The target is a DUF1805 domain-containing protein from Moritella.

Target sequence: MKAKMIRYELEKPLLIIKEKQGMLACAYINVETCNKTNEACAIVSGVSSYEDMMSAKIIAVSNKALNLGVNVGDTGMSAINRFK

Starting nanobody, numbered sequentially along the chain: QVQLVESGGGLVQAGDSLRLSCAASGRTSGSYLIGWFRQALGKEREFVAVIMLDDGFKYYTDSVKGRFTISRDNAKNTVYLQMNSLKPEDTAVYYCARLKMGITVDIDDESEYDYWGQGTQVTVSS

Here is the predicted structure of the unmutated complex.
């Protein structure tokens, strides 16, 4: 599985880093939707770059992400490592 | 036209360190990342690490995480790969490559990289 990254310019950039088992995403992505689609999502806010994403603290996790050991308060980097 | 030149390879013993350099020349308009790949004898070329030149984002393959550090010296237009705690399995030809950033980036897919260096040999003996 190859790491895929998305940046799309909106008023704040839409940012996603997708790994094999899940994704780290900015707050444009809704965790309740991730639960409905059975997606492993970890959400960070206040980010404007991929580097911001890695250092930010997770504010929300989907059920599947929680089962992979990703928790609110973890860093984005910790989530990426769990999602590999 | 862009040119990438790797240097710093050599023969070392397990546990040693080496620092590879990737010097870039030519026009550099736009947003880019520089990645390191390696190819061991008889194996496919594999992703090692990447740095995005604009925001400092770094990403490493699992087998080198904690041992390798990628960095950039903007003044020299050079990217470095500091390789610590080298193991025999790190033996390979190391290539640097450049990827032009777009909306989507597949950072460990070598087909996404448009310019490649010629490689530098790293050999780690036990």
């Amino acid at each position: 599985m190859k790491a895929k990254m998305i940046r799309y310019e909106l008023e704040k950039p839409l940012l996603i880093i997708k790994e094999k088992q899940g994704m780290l995403a900015c707050a444009y992505i809704n965790v309740e939707t991730c639960n409905k689609t059975n997606e492993a999502c970890a959400i960070v806010s206040g980010v404007s770059s991929y580097e911001d994403m890695m250092s930010a603290k997770i504010i929300a996790v989907s059920n599947k992400a929680l089962n992979l050991g990703v928790n609110v308060g973890d860093t984005g980097m910790s989530a990426i490592n769990r999602f590999k | 036209q862009v040119q990438l030149v790797e240097s710093g390879g050599g023969l070392v013993q397990a546990g040693d360190s080496l620092r590879l350099s990737c010097a870039a020349s030519g026009r550099t308009s736009g947003s880019y990342l520089i990645g390191w790949f390696r190819q061991a004898l008889g194996k496919e070329r594999e992703f090692v690490a990447v740095i995005m030149l604009d925001d400092g984002f770094k990403y490493y393959t699992d087998s080198v995480k904690g041992r390798f550090t990628i960095s950039r010296d903007n003044a020299k237009n050079t990217v470095y790969l500091q390789m610590n705690s080298l193991k025999p399995e790190d033996t390979a030809v190391y290539y640097c490559a450049r990827l032009k950033m777009g909306i989507t980036v597949d950072i460990d897919d070598e087909s996404e990289y448009d310019y490649w260096g010629q490689g530098t040999q790293v050999t780690v003996s036990s």

All structures here are predicted, and every effect on binding is a judgement drawn from those predictions rather than a measurement.

What happens when the binder takes L99G and G102T, both in CDR3? The modelled interaction stays about the same, so the starting design remains the baseline. Neither position holds a steady contact with the target before or after, and small gains and losses elsewhere appear to cancel.

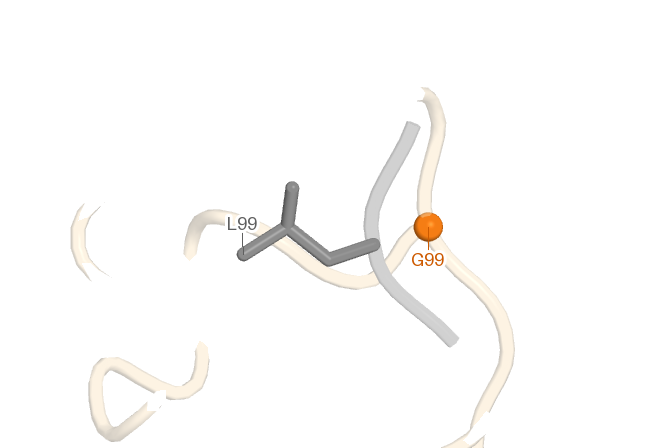
L99G, with no target residue near enough to draw; close-ups show old side chains in gray, new ones in orange and target residues in blue. In every panel, a dashed line is a polar contact in that particular model; the description keeps to bonds found in a majority of the models.

How about D55E and F57L in CDR2? The modelled interaction gets much weaker, and the binder has no reliable placement. In the baseline, Asp55 hydrogen-bonds to the backbone of target Tyr50, while Phe57 lies against target Met5, Tyr50, Glu51 and Met54. Glutamate may overreach that bond, and leucine may underfill the largely hydrophobic patch.

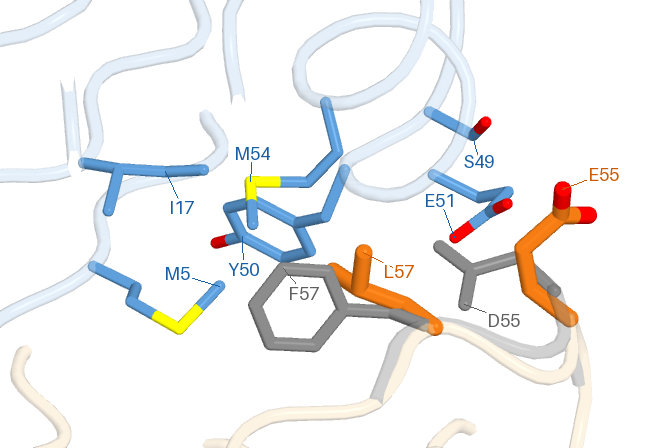
F57L and D55E, laid onto the baseline pose, near target Met5, Ser49, Tyr50, Glu51 and Met54.

What do G56Q in CDR2 and V105Q and D108M in CDR3 do together? They greatly weaken the modelled interaction, leaving the pose uncertain. Binder Gly56 only grazes target Glu51, but Val105 pairs its backbone with target Met5, and Asp108 rests against target Lys2. Glutamine favors an extended strand less than valine does, and methionine removes a charge that complements lysine; either could matter.

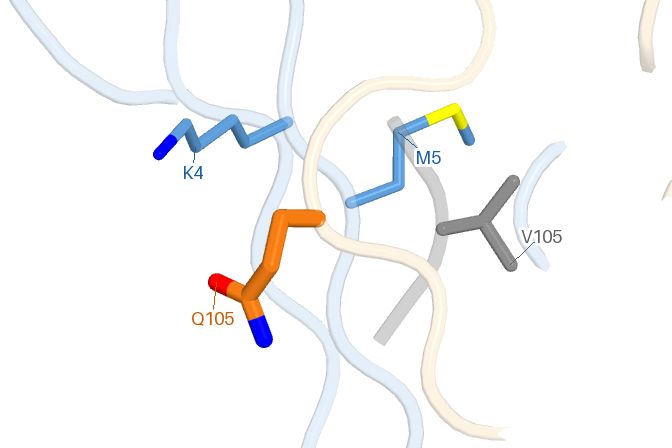
V105Q, laid onto the baseline pose, beside target Lys4 and Met5.

Suppose F57L is paired with I107M in CDR3? The modelled interaction is far weaker, with no dependable pose. Binder Ile107 normally bonds backbone to backbone with target Ala3 and sits against Ala3 and Met5, which flexible methionine may do less well. Two large losses now share F57L, casting suspicion on removing the ring without isolating it.

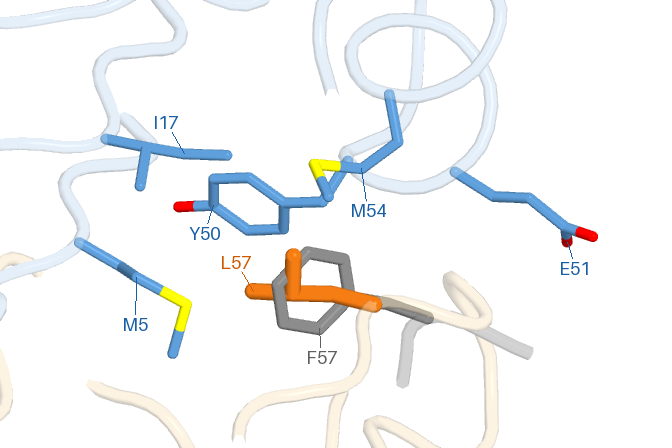
F57L among target Met5, Ile17, Tyr50, Glu51 and Met54.

Where do D55N, I103L and I107L lead? To a much weaker modelled interaction and no settled complex. The binder's Ile103 and Ile107 pair with the backbone of target Arg7 and Ala3, extending the target's sheet, and leucine lacks the beta branching that suits such a strand. Asparagine also removes the charge at 55, so the cause is unresolved.

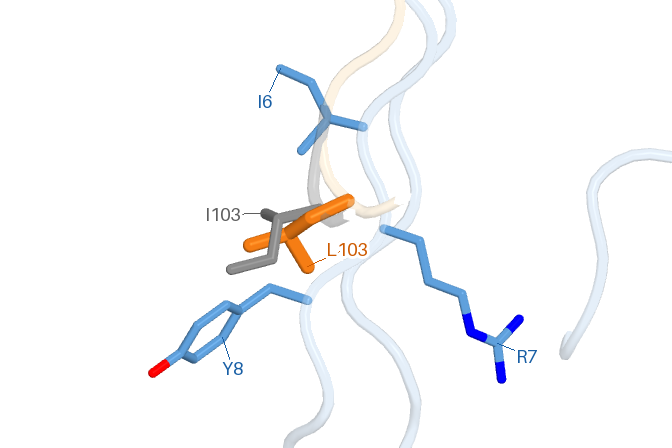
I103L beside target Ile6, Arg7 and Tyr8.

What of G56R and Y59N, both in CDR2? The modelled interaction weakens sharply, and the pose becomes unreliable. Binder Tyr59 lies against target Ala3, Glu19 and Lys84 and hydrogen-bonds to Glu19. Asparagine is probably too short to do both jobs, though arginine could also disturb the loop where glycine stood.

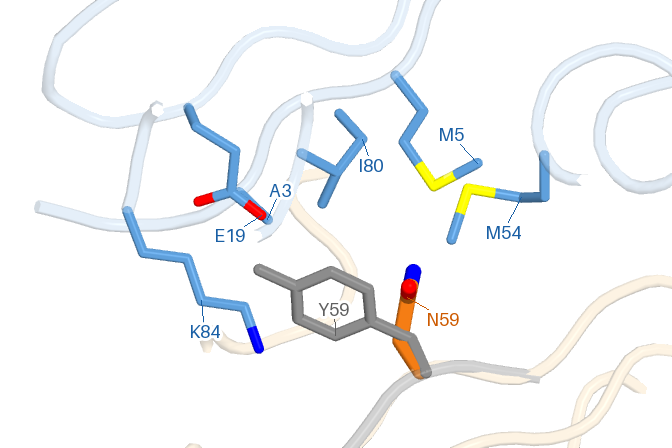
Y59N, laid onto the baseline pose, near target Ala3, Glu19 and Lys84.

How does the binder fare with D55I and D108W? Its modelled interaction is much weaker, and no convincing pose emerges. Both mutations replace a small acid with a hydrophobic group. Isoleucine's side chain cannot hydrogen-bond to the backbone of target Tyr50, and tryptophan offers target Lys2 no countercharge.

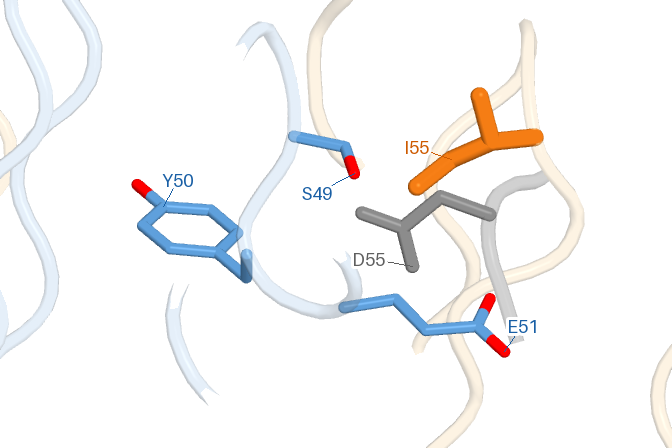
D55I beside target Ser49, Tyr50 and Glu51.

What follows from I103V, T104A and D109E in CDR3? The modelled interaction is essentially unchanged, and the baseline stays. Binder Val103 keeps the backbone bond to target Arg7 and the contact with Tyr8. Ala104, like threonine, only brushes target Met5 and Ile6, and Glu109 preserves the salt bridge to target Lys2. Each position keeps its role, which plausibly explains the tolerance.

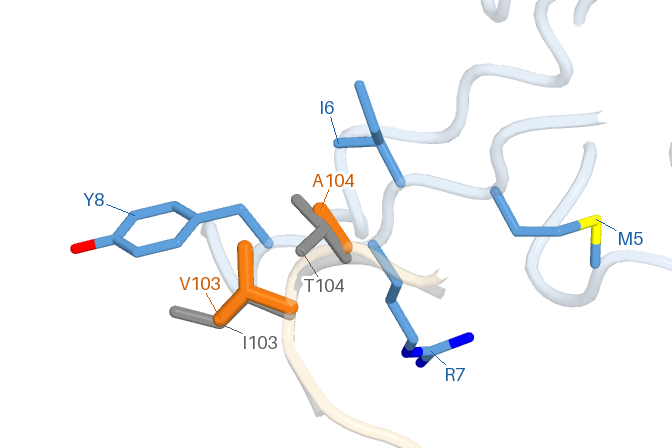
I103V and T104A along target Met5, Ile6, Arg7 and Tyr8.

And if the mutations are D55K, D106L and D109F? The modelled interaction becomes far weaker, with no trustworthy placement. Binder Asp106 had lain against target Lys2 and Lys4, and Asp109 had formed the salt bridge to Lys2. This round strips two acids from that positive patch and reverses the charge at 55, near target Glu51, so poorer charge matching is a reasonable guess.

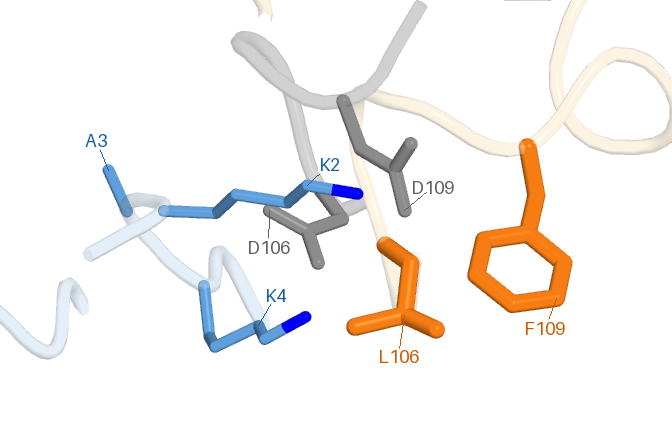
D106L and D109F near target Lys2, Ala3 and Lys4.

What happens when I103E joins D55I and D108W? The modelled interaction is again much weaker than the baseline's, and the pose is undetermined. The other two mutations already gave that result, so we learn little about glutamate at binder position 103, beside target Arg7 and Tyr8.

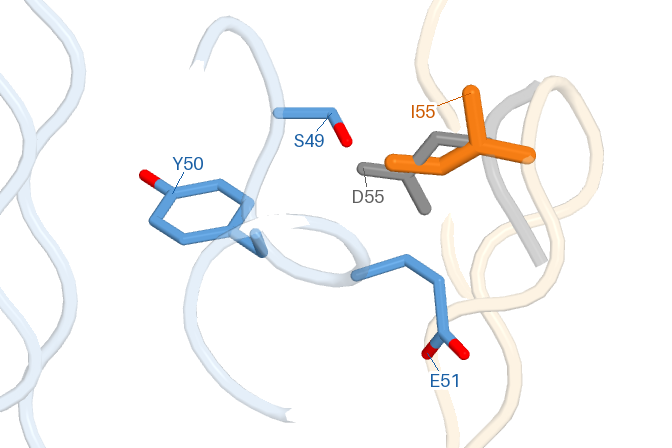
D55I, laid onto the baseline pose, near target Ser49, Tyr50 and Glu51.

How do Y59T and D109E combine? They leave the modelled interaction far weaker, without a reliable pose. Binder Glu109 was tolerated earlier and kept its salt bridge, which points toward Y59T. Threonine has a hydroxyl, but probably cannot carry it as far as target Glu19 or replace the ring against Ala3 and Lys84.

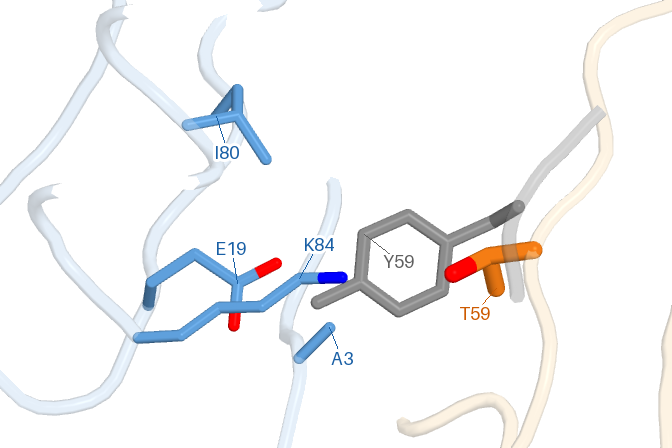
Y59T near target Ala3, Glu19, Ile80 and Lys84.

What about I103Y and T104I, neighbors in CDR3? The modelled interaction gets weaker. Binder Tyr103 keeps its contacts with target Arg7 and Tyr8, and Ile104 now leans on target Lys4 and Ile6. Elsewhere, binder Met101 gains target Met5 and Asp106 forms a salt bridge to Lys4, while Met52 loses Met5 and Phe57 loses Glu51. The added bulk may shift CDR2, but the contacts give no clear explanation.

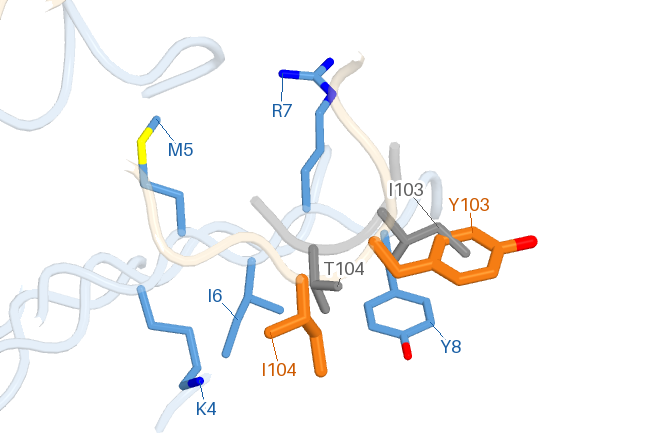
I103Y and T104I along the target strand from Lys4 to Tyr8.

What comes of D55I with T104F? A much weaker modelled interaction, with no well-defined pose. Phenylalanine could crowd target Met5 and Ile6, which binder Thr104 only skims. However, every variant carrying D55I has lost its pose, so the missing bond to target Tyr50 may be explanation enough.

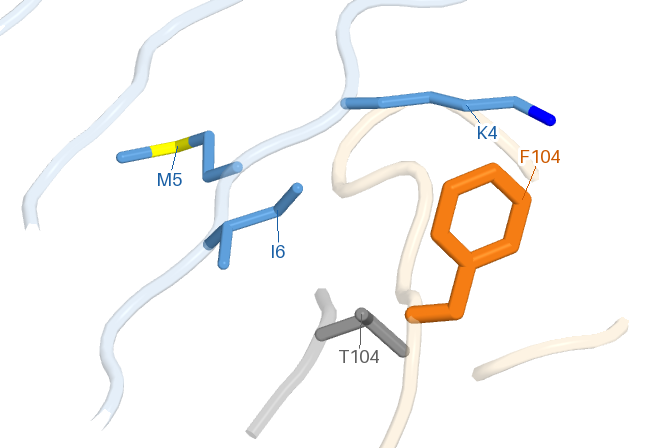
T104F, laid onto the baseline pose, beside target Lys4, Met5 and Ile6.

What do M52V in CDR2 and D106T in CDR3 bring? The modelled interaction gets stronger, and this design becomes the baseline. Binder Met52 had pressed on target Met5 and Tyr50, whereas valine only grazes Met5. Thr106 keeps target Lys2 but gives up Lys4. Meanwhile binder Asp55 gains contact with target Tyr50 and a bond to the backbone of Glu51, and Thr104 meets target Ile6. Valine may let CDR2 settle closer, and threonine may favor the CDR3 strand, but their contributions cannot be separated.

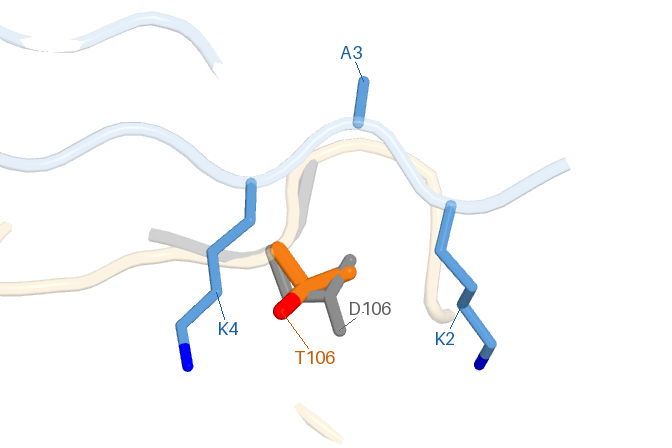
D106T beside target Lys2, Ala3 and Lys4.

On this baseline, what do I103L, I107F and D109Y do? They make the modelled interaction far weaker. Binder Leu103 preserves the contacts with target Arg7 and Tyr8. Phe107, however, loses both the backbone bond and the packing with target Ala3, and Tyr109 touches target Lys2 without a salt bridge. Binder Tyr59 also trades its hydrogen bond to target Glu19 for one to Lys84. The damage seems to center on 107 and 109.

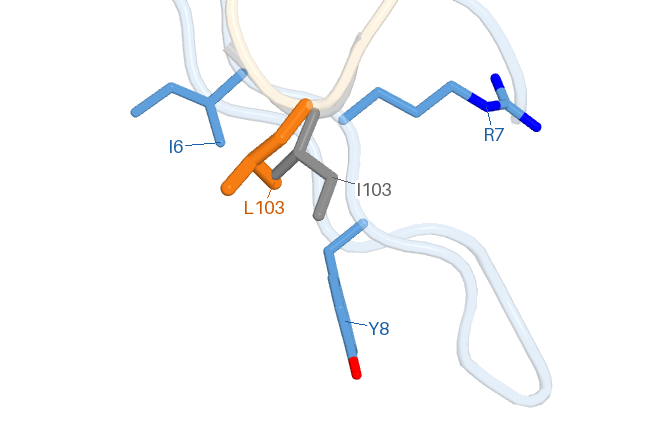
I103L next to target Ile6, Arg7 and Tyr8.

How do F57M, M101L and I103P turn out? The modelled interaction weakens greatly, and the binder finds no dependable position. Methionine removes the ring that in this baseline also reaches target Ile17, and leucine reshapes the contact of binder Met101 with target Tyr50. Proline has no backbone NH and fits poorly in strands, so it may disrupt the pairing with target Arg7.

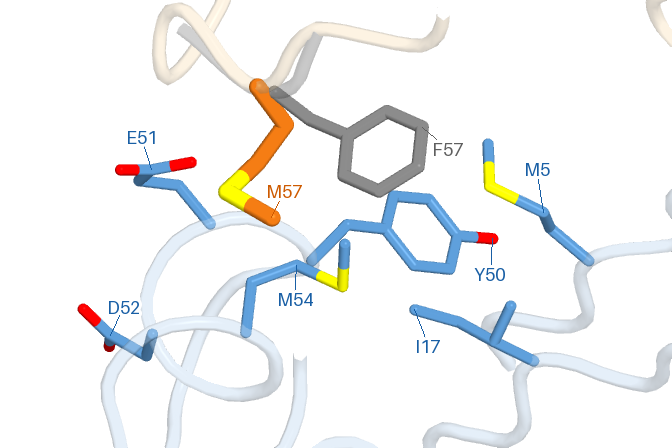
F57M, laid onto the baseline pose, among target Met5, Ile17, Tyr50, Glu51 and Met54.

What is the effect of Y59F, T106I and D108Q? The modelled interaction is much weaker, and the pose is in doubt. Phenylalanine keeps the binder's ring but lacks the hydroxyl for bonding to target Glu19. Isoleucine puts a nonpolar group by target Lys2, and glutamine neutralizes binder Asp108, which here touches Lys2 and bonds to the backbone of target Ala3. Any of these could contribute.

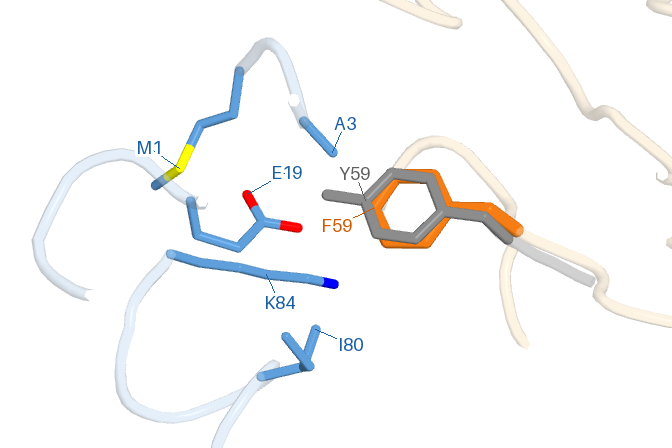
Y59F near target Ala3, Glu19 and Lys84.

What happens with L33M in CDR1 and L99G and I103E in CDR3? The modelled interaction grows stronger, and all three enter the baseline. Binder positions 33 and 99 make no steady target contact before or after, and Glu103 keeps isoleucine's backbone bond to target Arg7 and contact with Tyr8. The contacts therefore do not explain the gain. Attraction to Arg7 or a change in loop shape is conceivable, though no new salt bridge appears.

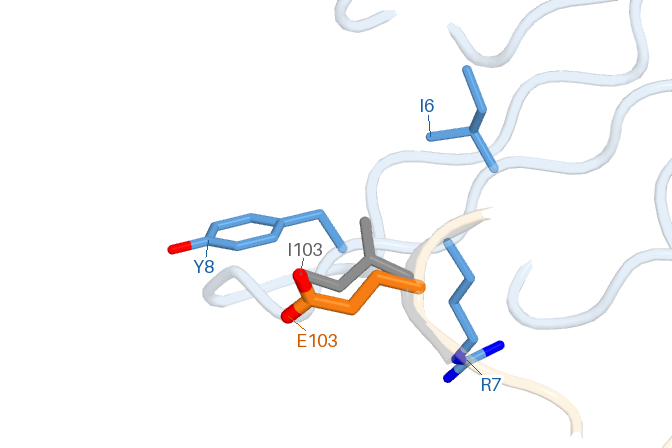
I103E beside target Ile6, Arg7 and Tyr8.

And what of D55G, D108S and D109Y? The modelled interaction becomes much weaker, with no reliable pose, so the baseline stands. Glycine has no side chain to replace the hold of binder Asp55 on the backbone of target Tyr50 and Glu51. The other two mutations remove both acids beside target Lys2, so the binder probably loses anchors at two separate sites.

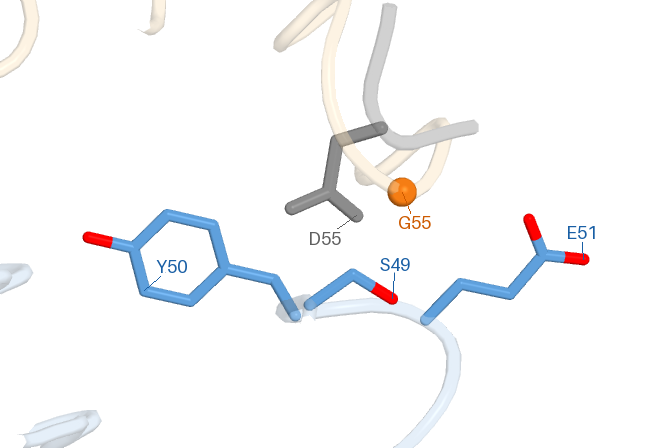
D55G beside target Ser49, Tyr50 and Glu51.

The best design carries L33M, M52V, L99G, I103E and D106T. Its modelled interaction is far stronger than the starting design's, and its interface is predicted with confidence.

Final sequence: QVQLVESGGGLVQAGDSLRLSCAASGRTSGSYMIGWFRQALGKEREFVAVIVLDDGFKYYTDSVKGRFTISRDNAKNTVYLQMNSLKPEDTAVYYCARGKMGETVTIDDESEYDYWGQGTQVTVSS

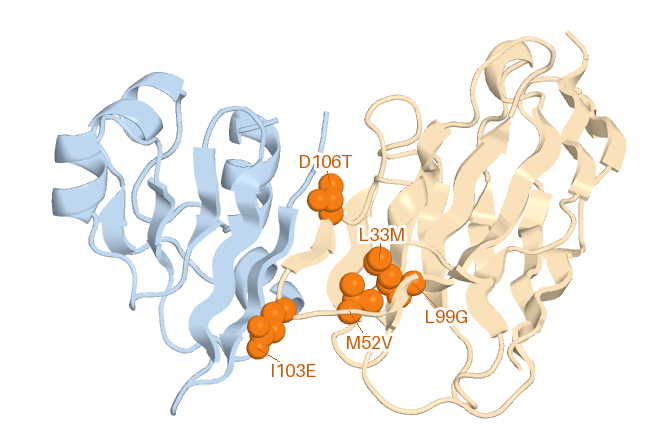
The whole final complex, with the target pale blue, the binder pale orange and the side chains that differ from the start as orange spheres.

So what does this target want from a binder? The predictions favor a CDR3 strand whose positions 103, 105 and 107 pair with the backbone of target Arg7, Met5 and Ala3. Position 103 accepts isoleucine, valine or glutamate, while the best design keeps beta-branched Val105 and Ile107 against target Met5. Threonine suits 104 and 106, and acids are favored at 108 and 109, beside target Lys2.

In CDR2, the predictions favor aspartate at 55 for the backbone of target Tyr50 and Glu51, phenylalanine at 57 for the patch around Met5, Ile17, Tyr50 and Met54, and tyrosine at 59 to reach Glu19. A small valine serves at 52. Binder Met101 contacts target Tyr50, and framework Tyr60, Asp62 and Lys65 engage target Lys84 and Asn81, though those three are never varied.

The changes to avoid, by these predictions, are replacing Asp55, Phe57, Tyr59 or Ile107, neutralizing the acids at 108 and 109, and putting proline or extra bulk into the paired strand. Because mutations always come in groups, these warnings rest on patterns across rounds and on chemistry, with no position tested alone.